User: The target is a DUF2158 domain-containing protein from Burkholderiales.

Target sequence: MVKSAHIKGKVTYREGDGAHITIPLGPCEVEETAQDVTISWVDGETHGSTAIPIGDFKRYVSSRAIELVTTEPA

Starting antibody Fv, numbered sequentially along each chain: VH: QVQLQESGPGLVKPSETLSVTCTVSGGSIIGGLNVWGWIRQPPGKGLEWIGSIDPRGKPTYNPSLKSRVTISVDTSKNQFSLKLSSVTAADTAVYYCARAPLDLSGRGIGPPNHFFDHWGQGTLVTVSS VL: DIQMTQSPSTLSASVGDSVTITCRASQSISDLLAWYQQKPGKAPKLLIYKASTLQSGVPSRFSGSGSGTEFTLTISSLQPDDFATYYCQQTISTLWTFGQGTKLEIK

The two are predicted to dock like this:
Amino acid sequence: MVKSAHIKGKVTYREGDGAHITIPLGPCEVEETAQDVTISWVDGETHGSTAIPIGDFKRYVSSRAIELVTTEPA
Amino acid sequence: QVQLQESGPGLVKPSETLSVTCTVSGGSIIGGLNVWGWIRQPPGKGLEWIGSIDPRGKPTYNPSLKSRVTISVDTSKNQFSLKLSSVTAADTAVYYCARAPLDLSGRGIGPPNHFFDHWGQGTLVTVSS
Amino acid sequence: DIQMTQSPSTLSASVGDSVTITCRASQSISDLLAWYQQKPGKAPKLLIYKASTLQSGVPSRFSGSGSGTEFTLTISSLQPDDFATYYCQQTISTLWTFGQGTKLEIK
Repeated sequence: MVKSAHIKGKVTYREGDGAHITIPLGPCEVEETAQDVTISWVDGETHGSTAIPIGDFKRYVSSRAIELVTTEPA
Repeated sequence: QVQLQESGPGLVKPSETLSVTCTVSGGSIIGGLNVWGWIRQPPGKGLEWIGSIDPRGKPTYNPSLKSRVTISVDTSKNQFSLKLSSVTAADTAVYYCARAPLDLSGRGIGPPNHFFDHWGQGTLVTVSS
Repeated sequence: DIQMTQSPSTLSASVGDSVTITCRASQSISDLLAWYQQKPGKAPKLLIYKASTLQSGVPSRFSGSGSGTEFTLTISSLQPDDFATYYCQQTISTLWTFGQGTKLEIK
């Protein structure tokens, strides 16, 4: 299930053995699987998407670097 | 179950400002990666994109209309609005609001792909003396 | 701006026929193309995005193909509900443009 979220702090990822890359602050969407969380974002004319380990995702949520958007039921 | 509903004046006099508001239910305009757009259709003619608000709140406008168009968001009412100034009879059309989510397929970096998956029912605005 | 041109402008066909509508872009748009169906007095309805991916709830008799500058929408075994106007739209640029439409009429 895809959820809306915001990047509020420093969130990074690596592509292979390369340097860490920072996901831009602002809105994103996250999709959780058993092993990974896929994070998608748009920054101007650029769409980015990456998967991070679920443990890293949980740490980012706990530290409020990622904040999930909650929607109250109607 | 996002739903969009346009509301507008029906009739606008030439040279005045056309104003239409889209009320969104079943989802929030802020938060997430949706684009919120205005598209119009003159009677018997095709679709013309007017402008949109991106996920960060930045507007983009059709260059042919850019000098006359403003799109704004009222987050407290979950609405976004279109204003088109200095109207003429050529601006008579059905005005649609629509949502375009981000295509989440694929990985890496590339151009965003948004497509209008939910539309309001449209509201006719006639420009006449 | 990226111009989208549809052909034919009008197409007559019978229930049970298969038809193909084409859409041409003035420059490459990769596979970033959407197709919409519109019936009189109604809003457009998304059929296909990314050239060939069917939107949820769209019957499998609709299919799309193409990349670059040439795209097709094929409707197999036409049903009465399929007589409508069809629009393509490039989705590669935030300056979105639509084709002029193709009206599919009952013969």

Every structure and outcome here comes from prediction rather than measurement, and real binding may differ.

What happens with tyrosine in place of VH Ile109 and glycine in place of VH His114?

Advisor: Predicted affinity falls sharply. Both CDR-H3 residues start at the fringe of the interface, Ile109 grazing the target around Trp41 and His47, and His114 grazing Val42. The variant has no reliable pose, so its contacts cannot show which change is responsible.

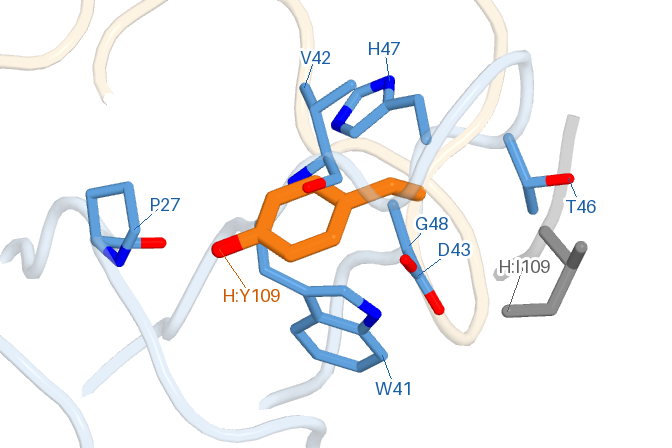
Tyrosine (orange) in place of VH Ile109 (gray), overlaid on the parent pose, with target residues including Trp41 and His47 in blue. Throughout, dashed lines are the polar contacts of just the one model drawn; the text counts only contacts that most of the models share.

User: What about asparagine in place of VH Asp54 and leucine in place of VH Arg107?

Advisor: The predicted loss is large. Asp54, in CDR-H2, has no steady target contact, and Arg107, in CDR-H3, only brushes target Thr38 and Ser49. Two charges disappear and the pose becomes uncertain, but such faint contacts do not explain why.

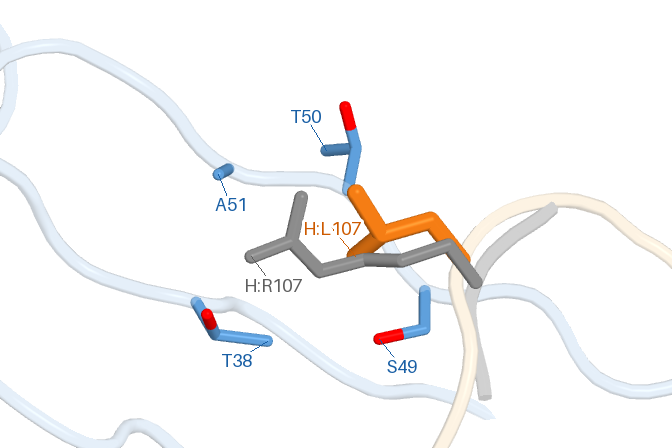
Leucine in place of VH Arg107, near target Thr38, Ser49 and Ala51.

User: And histidine in place of VH Gly110?

Advisor: Predicted affinity falls. Gly110 forms a backbone-to-backbone hydrogen bond with His47 on a target strand, and the variant cannot be placed with confidence. In this sequence, the loop may struggle to accommodate a side chain there.

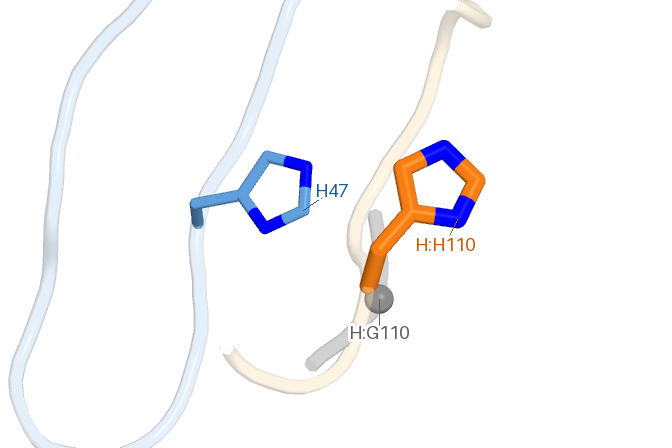
Histidine in place of VH Gly110, with target His47.

User: How does asparagine in place of VH Pro112 fare?

Advisor: It brings a large predicted loss. Pro112, in CDR-H3, rests against target Val42, Glu45, Thr46 and His47, and no dependable pose emerges without it. This version of the loop may rely on proline's packing or stiffness.

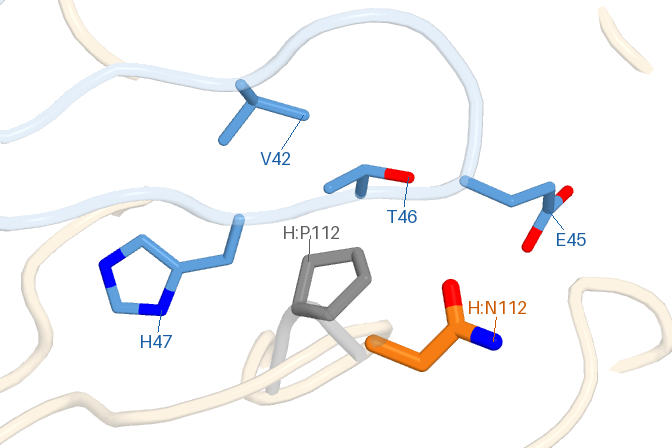
Asparagine in place of VH Pro112, overlaid on the parent pose beside target Val42 and Glu45 to His47.

User: What if CDR-H1 has asparagine in place of VH Gly32 and tyrosine in place of VH Leu33?

Advisor: Predicted affinity falls steeply. Gly32 only skims the target, but Leu33 nestles against Pro27, Cys28, Glu29, Ser40 and Trp41, and its backbone hydrogen-bonds to Glu29. Two larger residues may crowd this patch, though the pose is too uncertain to tell.

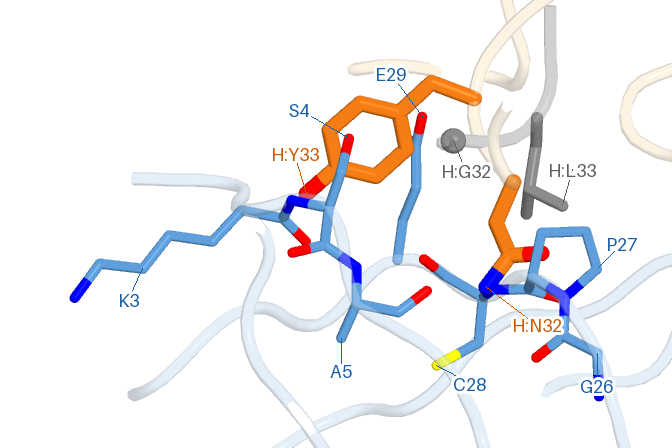
Asparagine and tyrosine in place of VH Gly32 and Leu33, overlaid on the parent pose near target Pro27 to Glu29.

User: Suppose there is proline in place of VH Gly31 and glutamate in place of VH Pro111?

Advisor: That gives a large predicted loss, with no settled pose. Gly31 lightly touches target Ser4 and His6, while Pro111 brushes Glu45 and His47. Proline could distort CDR-H1, or the new glutamate could repel Glu45, but this step cannot separate the two.

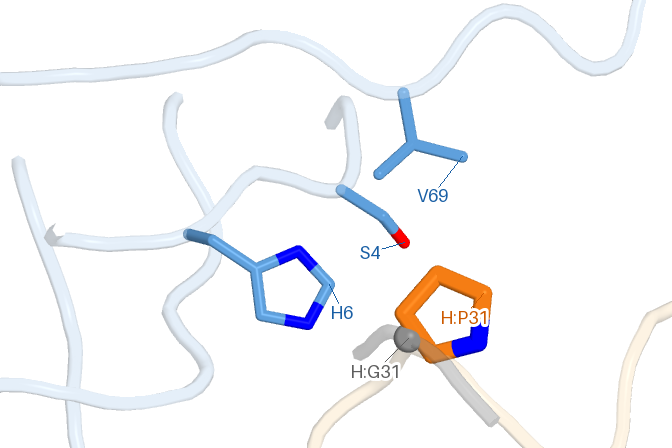
Proline in place of VH Gly31, near target Ser4, His6 and Val69.

User: What about alanine in place of VH Gly31 and phenylalanine in place of VH Leu102?

Advisor: Predicted affinity falls, and the placement is unreliable. Gly31 makes little contact, whereas Leu102, in CDR-H3, sits against target Val42 and His47. An aromatic ring may fit poorly there, although alanine could also contribute.

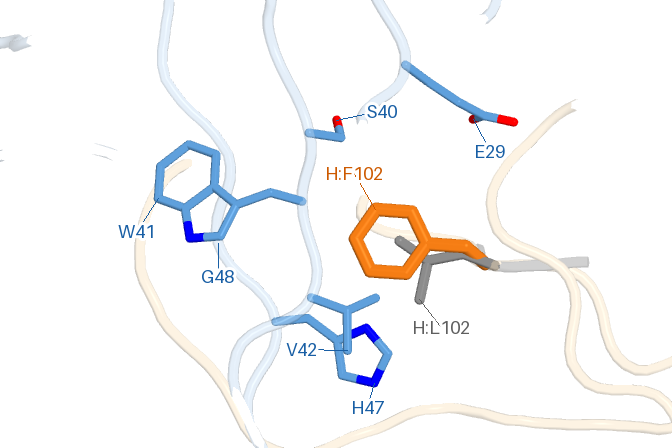
Phenylalanine in place of VH Leu102, near target Val42 and His47.

User: And threonine in place of VH Arg107 with glutamate in place of VH His114?

Advisor: The result is a large predicted loss without a trustworthy pose. The original contacts, Arg107 with target Thr38 and Ser49 and His114 with Val42, are too slight to explain it. A more negative CDR-H3 may be a poor match for nearby target carboxylates.

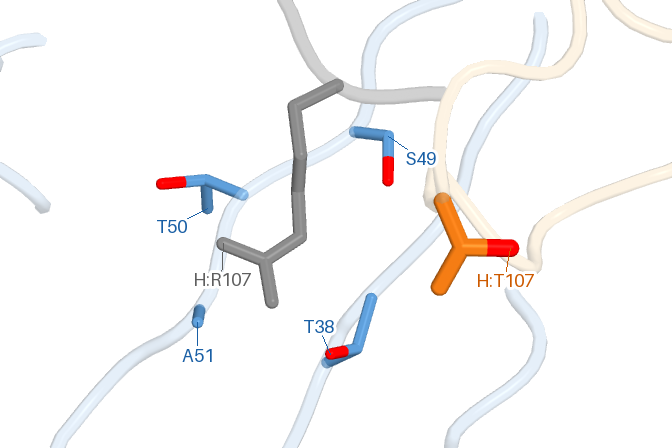
Threonine in place of VH Arg107, overlaid on the parent pose near target Thr38 and Ser49.

User: What does arginine in place of VH Ile109 do, together with asparagine in place of VH Pro112?

Advisor: Predicted affinity rises, and this becomes the parent sequence. Where isoleucine only grazed the surface, Arg109 forms a salt bridge with target Glu15 and a hydrogen bond to Tyr13. Asn112 gives up proline's packing on Val42 but hydrogen-bonds to the backbone of Gly44, Glu45 and His47. Asn112 alone was a large predicted loss, so arginine makes the difference here, perhaps by anchoring the loop.

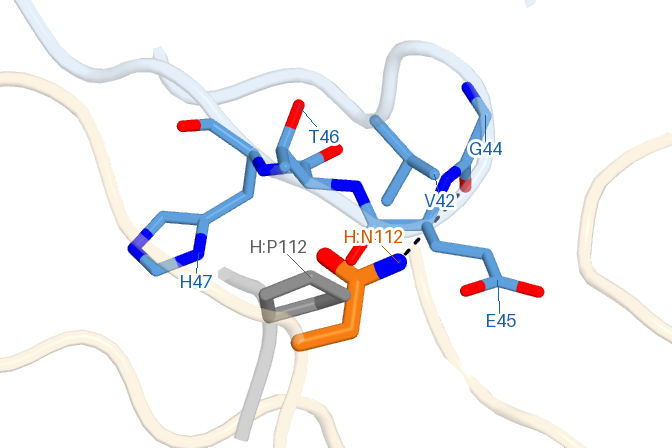
Asparagine in place of VH Pro112, with target Val42 and Gly44 to His47.

User: What about histidine in place of VH Gly110 and tyrosine in place of VH His114?

Advisor: There is a predicted gain, and both changes carry forward. His110 keeps glycine's backbone bonds to target His47 and adds packing against it. Tyr114 just reaches Val42, where histidine had no steady contact in this parent. The earlier predicted loss with His110 suggests that it needs Tyr114, the changes at 109 and 112, or both.

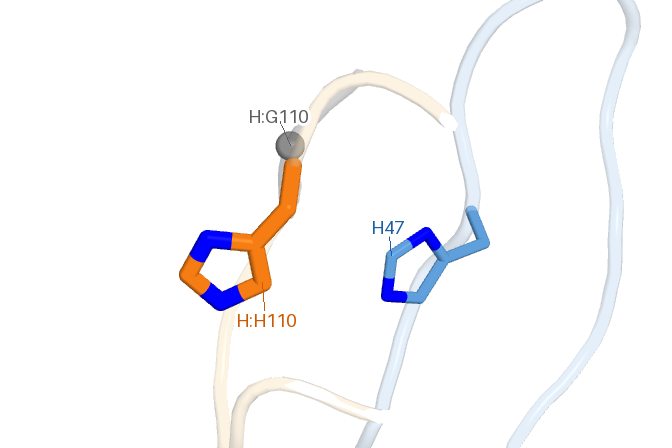
Histidine in place of VH Gly110, beside target His47.

User: And methionine in place of VH Leu102?

Advisor: Predicted affinity falls, so leucine stays. Both side chains lie against target His47, leaving the result unexplained by contacts. Branched leucine may fit better than the more flexible methionine.

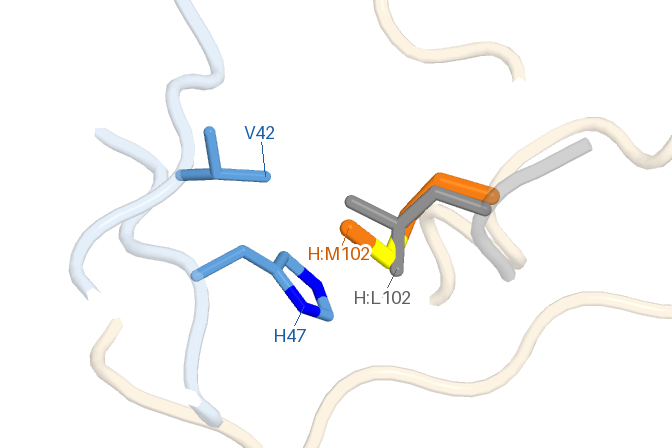
Methionine in place of VH Leu102, near target Val42 and His47.

User: How does threonine in place of VH Gly31 fare?

Advisor: It earns a predicted gain and joins the parent sequence. Glycine hardly reached target His6 and Val69, whereas threonine packs against both, plausibly filling a gap. Contacts also shift elsewhere, with VH Arg109 losing its bond to target Tyr13 and forming a salt bridge with Asp43.

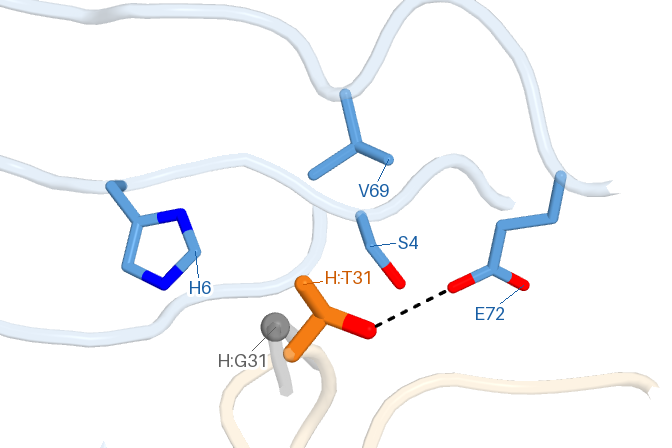
Threonine in place of VH Gly31, near target Ser4, His6 and Val69.

User: What happens with isoleucine in place of VH Pro111?

Advisor: Predicted affinity is essentially unchanged, and proline stays. Either residue only skims target Glu45, Thr46 and His47, so the extra hydrophobic surface seems to find little to bury against.

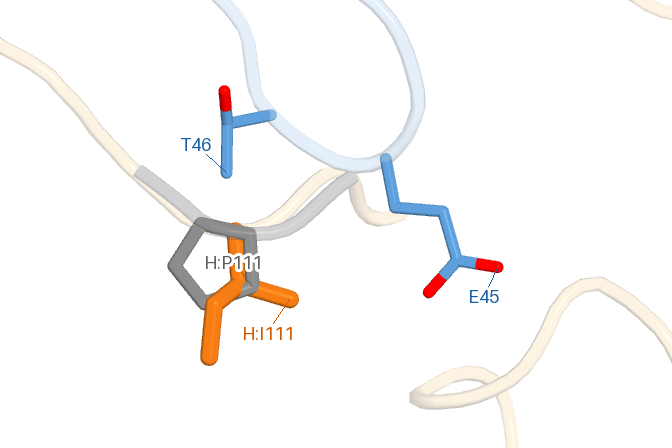
Isoleucine in place of VH Pro111, near target Glu45 and Thr46.

User: What about asparagine in place of VH Gly108 and histidine in place of VH Arg109?

Advisor: The pair gives a predicted loss and is dropped. Asn108 packs against target Gly48 and Ser49 and hydrogen-bonds to the Ser49 backbone, but glycine's backbone-to-backbone bond is gone. His109 hydrogen-bonds to Glu15 and His47, giving up arginine's salt bridge with Asp43 and bond to Thr46. Losing either the strand-like pairing or the firm positive charge could be responsible.

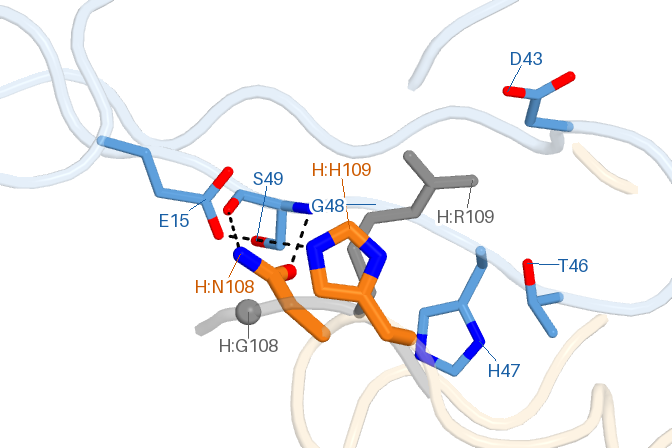
Asparagine and histidine in place of VH Gly108 and Arg109, with target Glu15, Asp43 and Thr46 to Ser49.

User: And leucine in place of VH Thr31 with valine in place of VH Asn112?

Advisor: Predicted affinity holds about level, so the parent sequence stands. Leu31 covers target His6 and Val69 as threonine does. Val112 keeps the backbone bond to Glu45 and trades asparagine's side-chain hydrogen bonds for packing on His47. Both changes may be neutral, or they may offset each other.

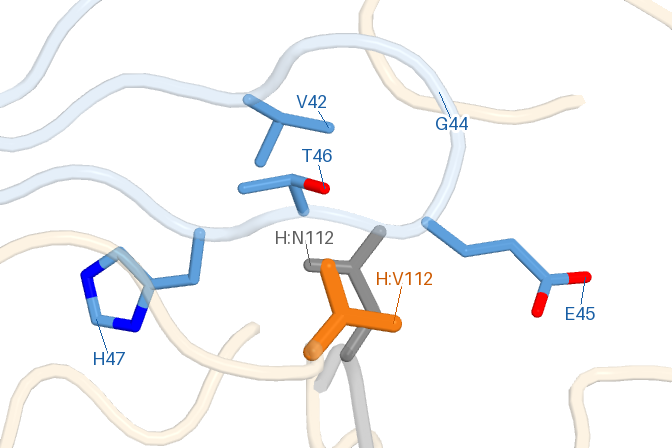
Valine in place of VH Asn112, beside target Gly44 to His47.

User: What about histidine in place of VH Arg56 with valine in place of VH Asn112?

Advisor: Predicted affinity rises, and both changes are kept. In CDR-H2, Arg56 hydrogen-bonded to the backbone of target Leu25, while His56 bonds to that of Val42. Val112 again gives up asparagine's side-chain bonds and retains the Glu45 backbone bond, now packing against Val42 as well as Glu45, Thr46 and His47. The two may cooperate around Val42, but neither is tested alone.

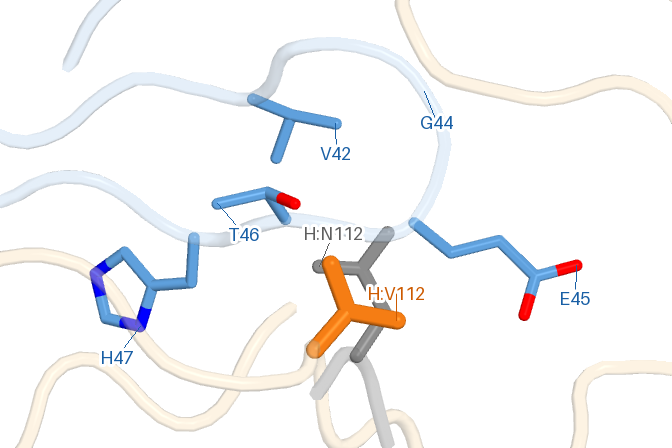
Valine in place of VH Asn112, with target Val42 and Gly44 to His47.

User: Which design is best overall, and what does this target want?

Advisor: The best carries VH Thr31, His56, Arg109, His110, Val112 and Tyr114, with VL unchanged. It has a confidently modelled interface and a large predicted gain over the start.

Final sequence: VH: QVQLQESGPGLVKPSETLSVTCTVSGGSIITGLNVWGWIRQPPGKGLEWIGSIDPHGKPTYNPSLKSRVTISVDTSKNQFSLKLSSVTAADTAVYYCARAPLDLSGRGRHPVNYFFDHWGQGTLVTVSS VL: DIQMTQSPSTLSASVGDSVTITCRASQSISDLLAWYQQKPGKAPKLLIYKASTLQSGVPSRFSGSGSGTEFTLTISSLQPDDFATYYCQQTISTLWTFGQGTKLEIK

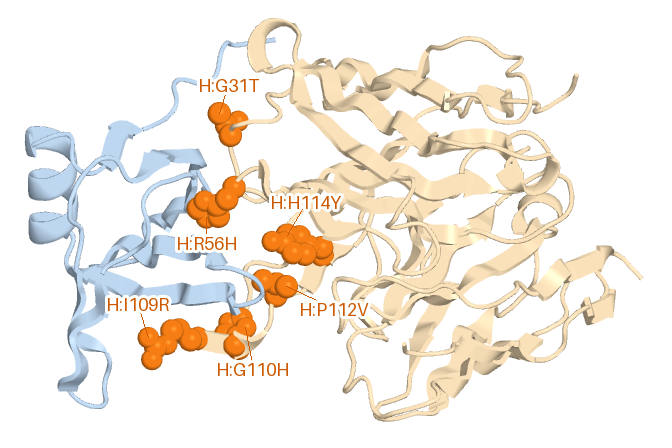
The final complex, with the target pale blue, the Fv pale orange and the changed side chains as orange spheres.

The predictions favor a CDR-H3 that runs along the target's Glu45 to Ser49 stretch, with VH residues 108, 110 and 112 pairing backbone to backbone with Ser49, His47 and Glu45. Around that pairing, they favor glycine at 108, arginine at 109 within reach of Glu15 or Asp43, histidine at 110 against His47, and compact aliphatic residues at 102 and 112 against Val42 and His47. Several of these preferences appear to depend on neighboring residues.

Outside CDR-H3, the favored design has VH Leu33 on the patch around Pro27 and Trp41, a modest side chain such as threonine at VH 31 against His6 and Val69, and VH His56 bonding to the Val42 backbone. VL Thr94 hydrogen-bonds to target Glu45, though no step varies it.

The predictions disfavor methionine at VH 102. With less certainty, because the changes come in pairs, they also argue against aromatic rings at VH 33, 102 or 109, proline at 31, removing Arg107, and adding glutamate to CDR-H3.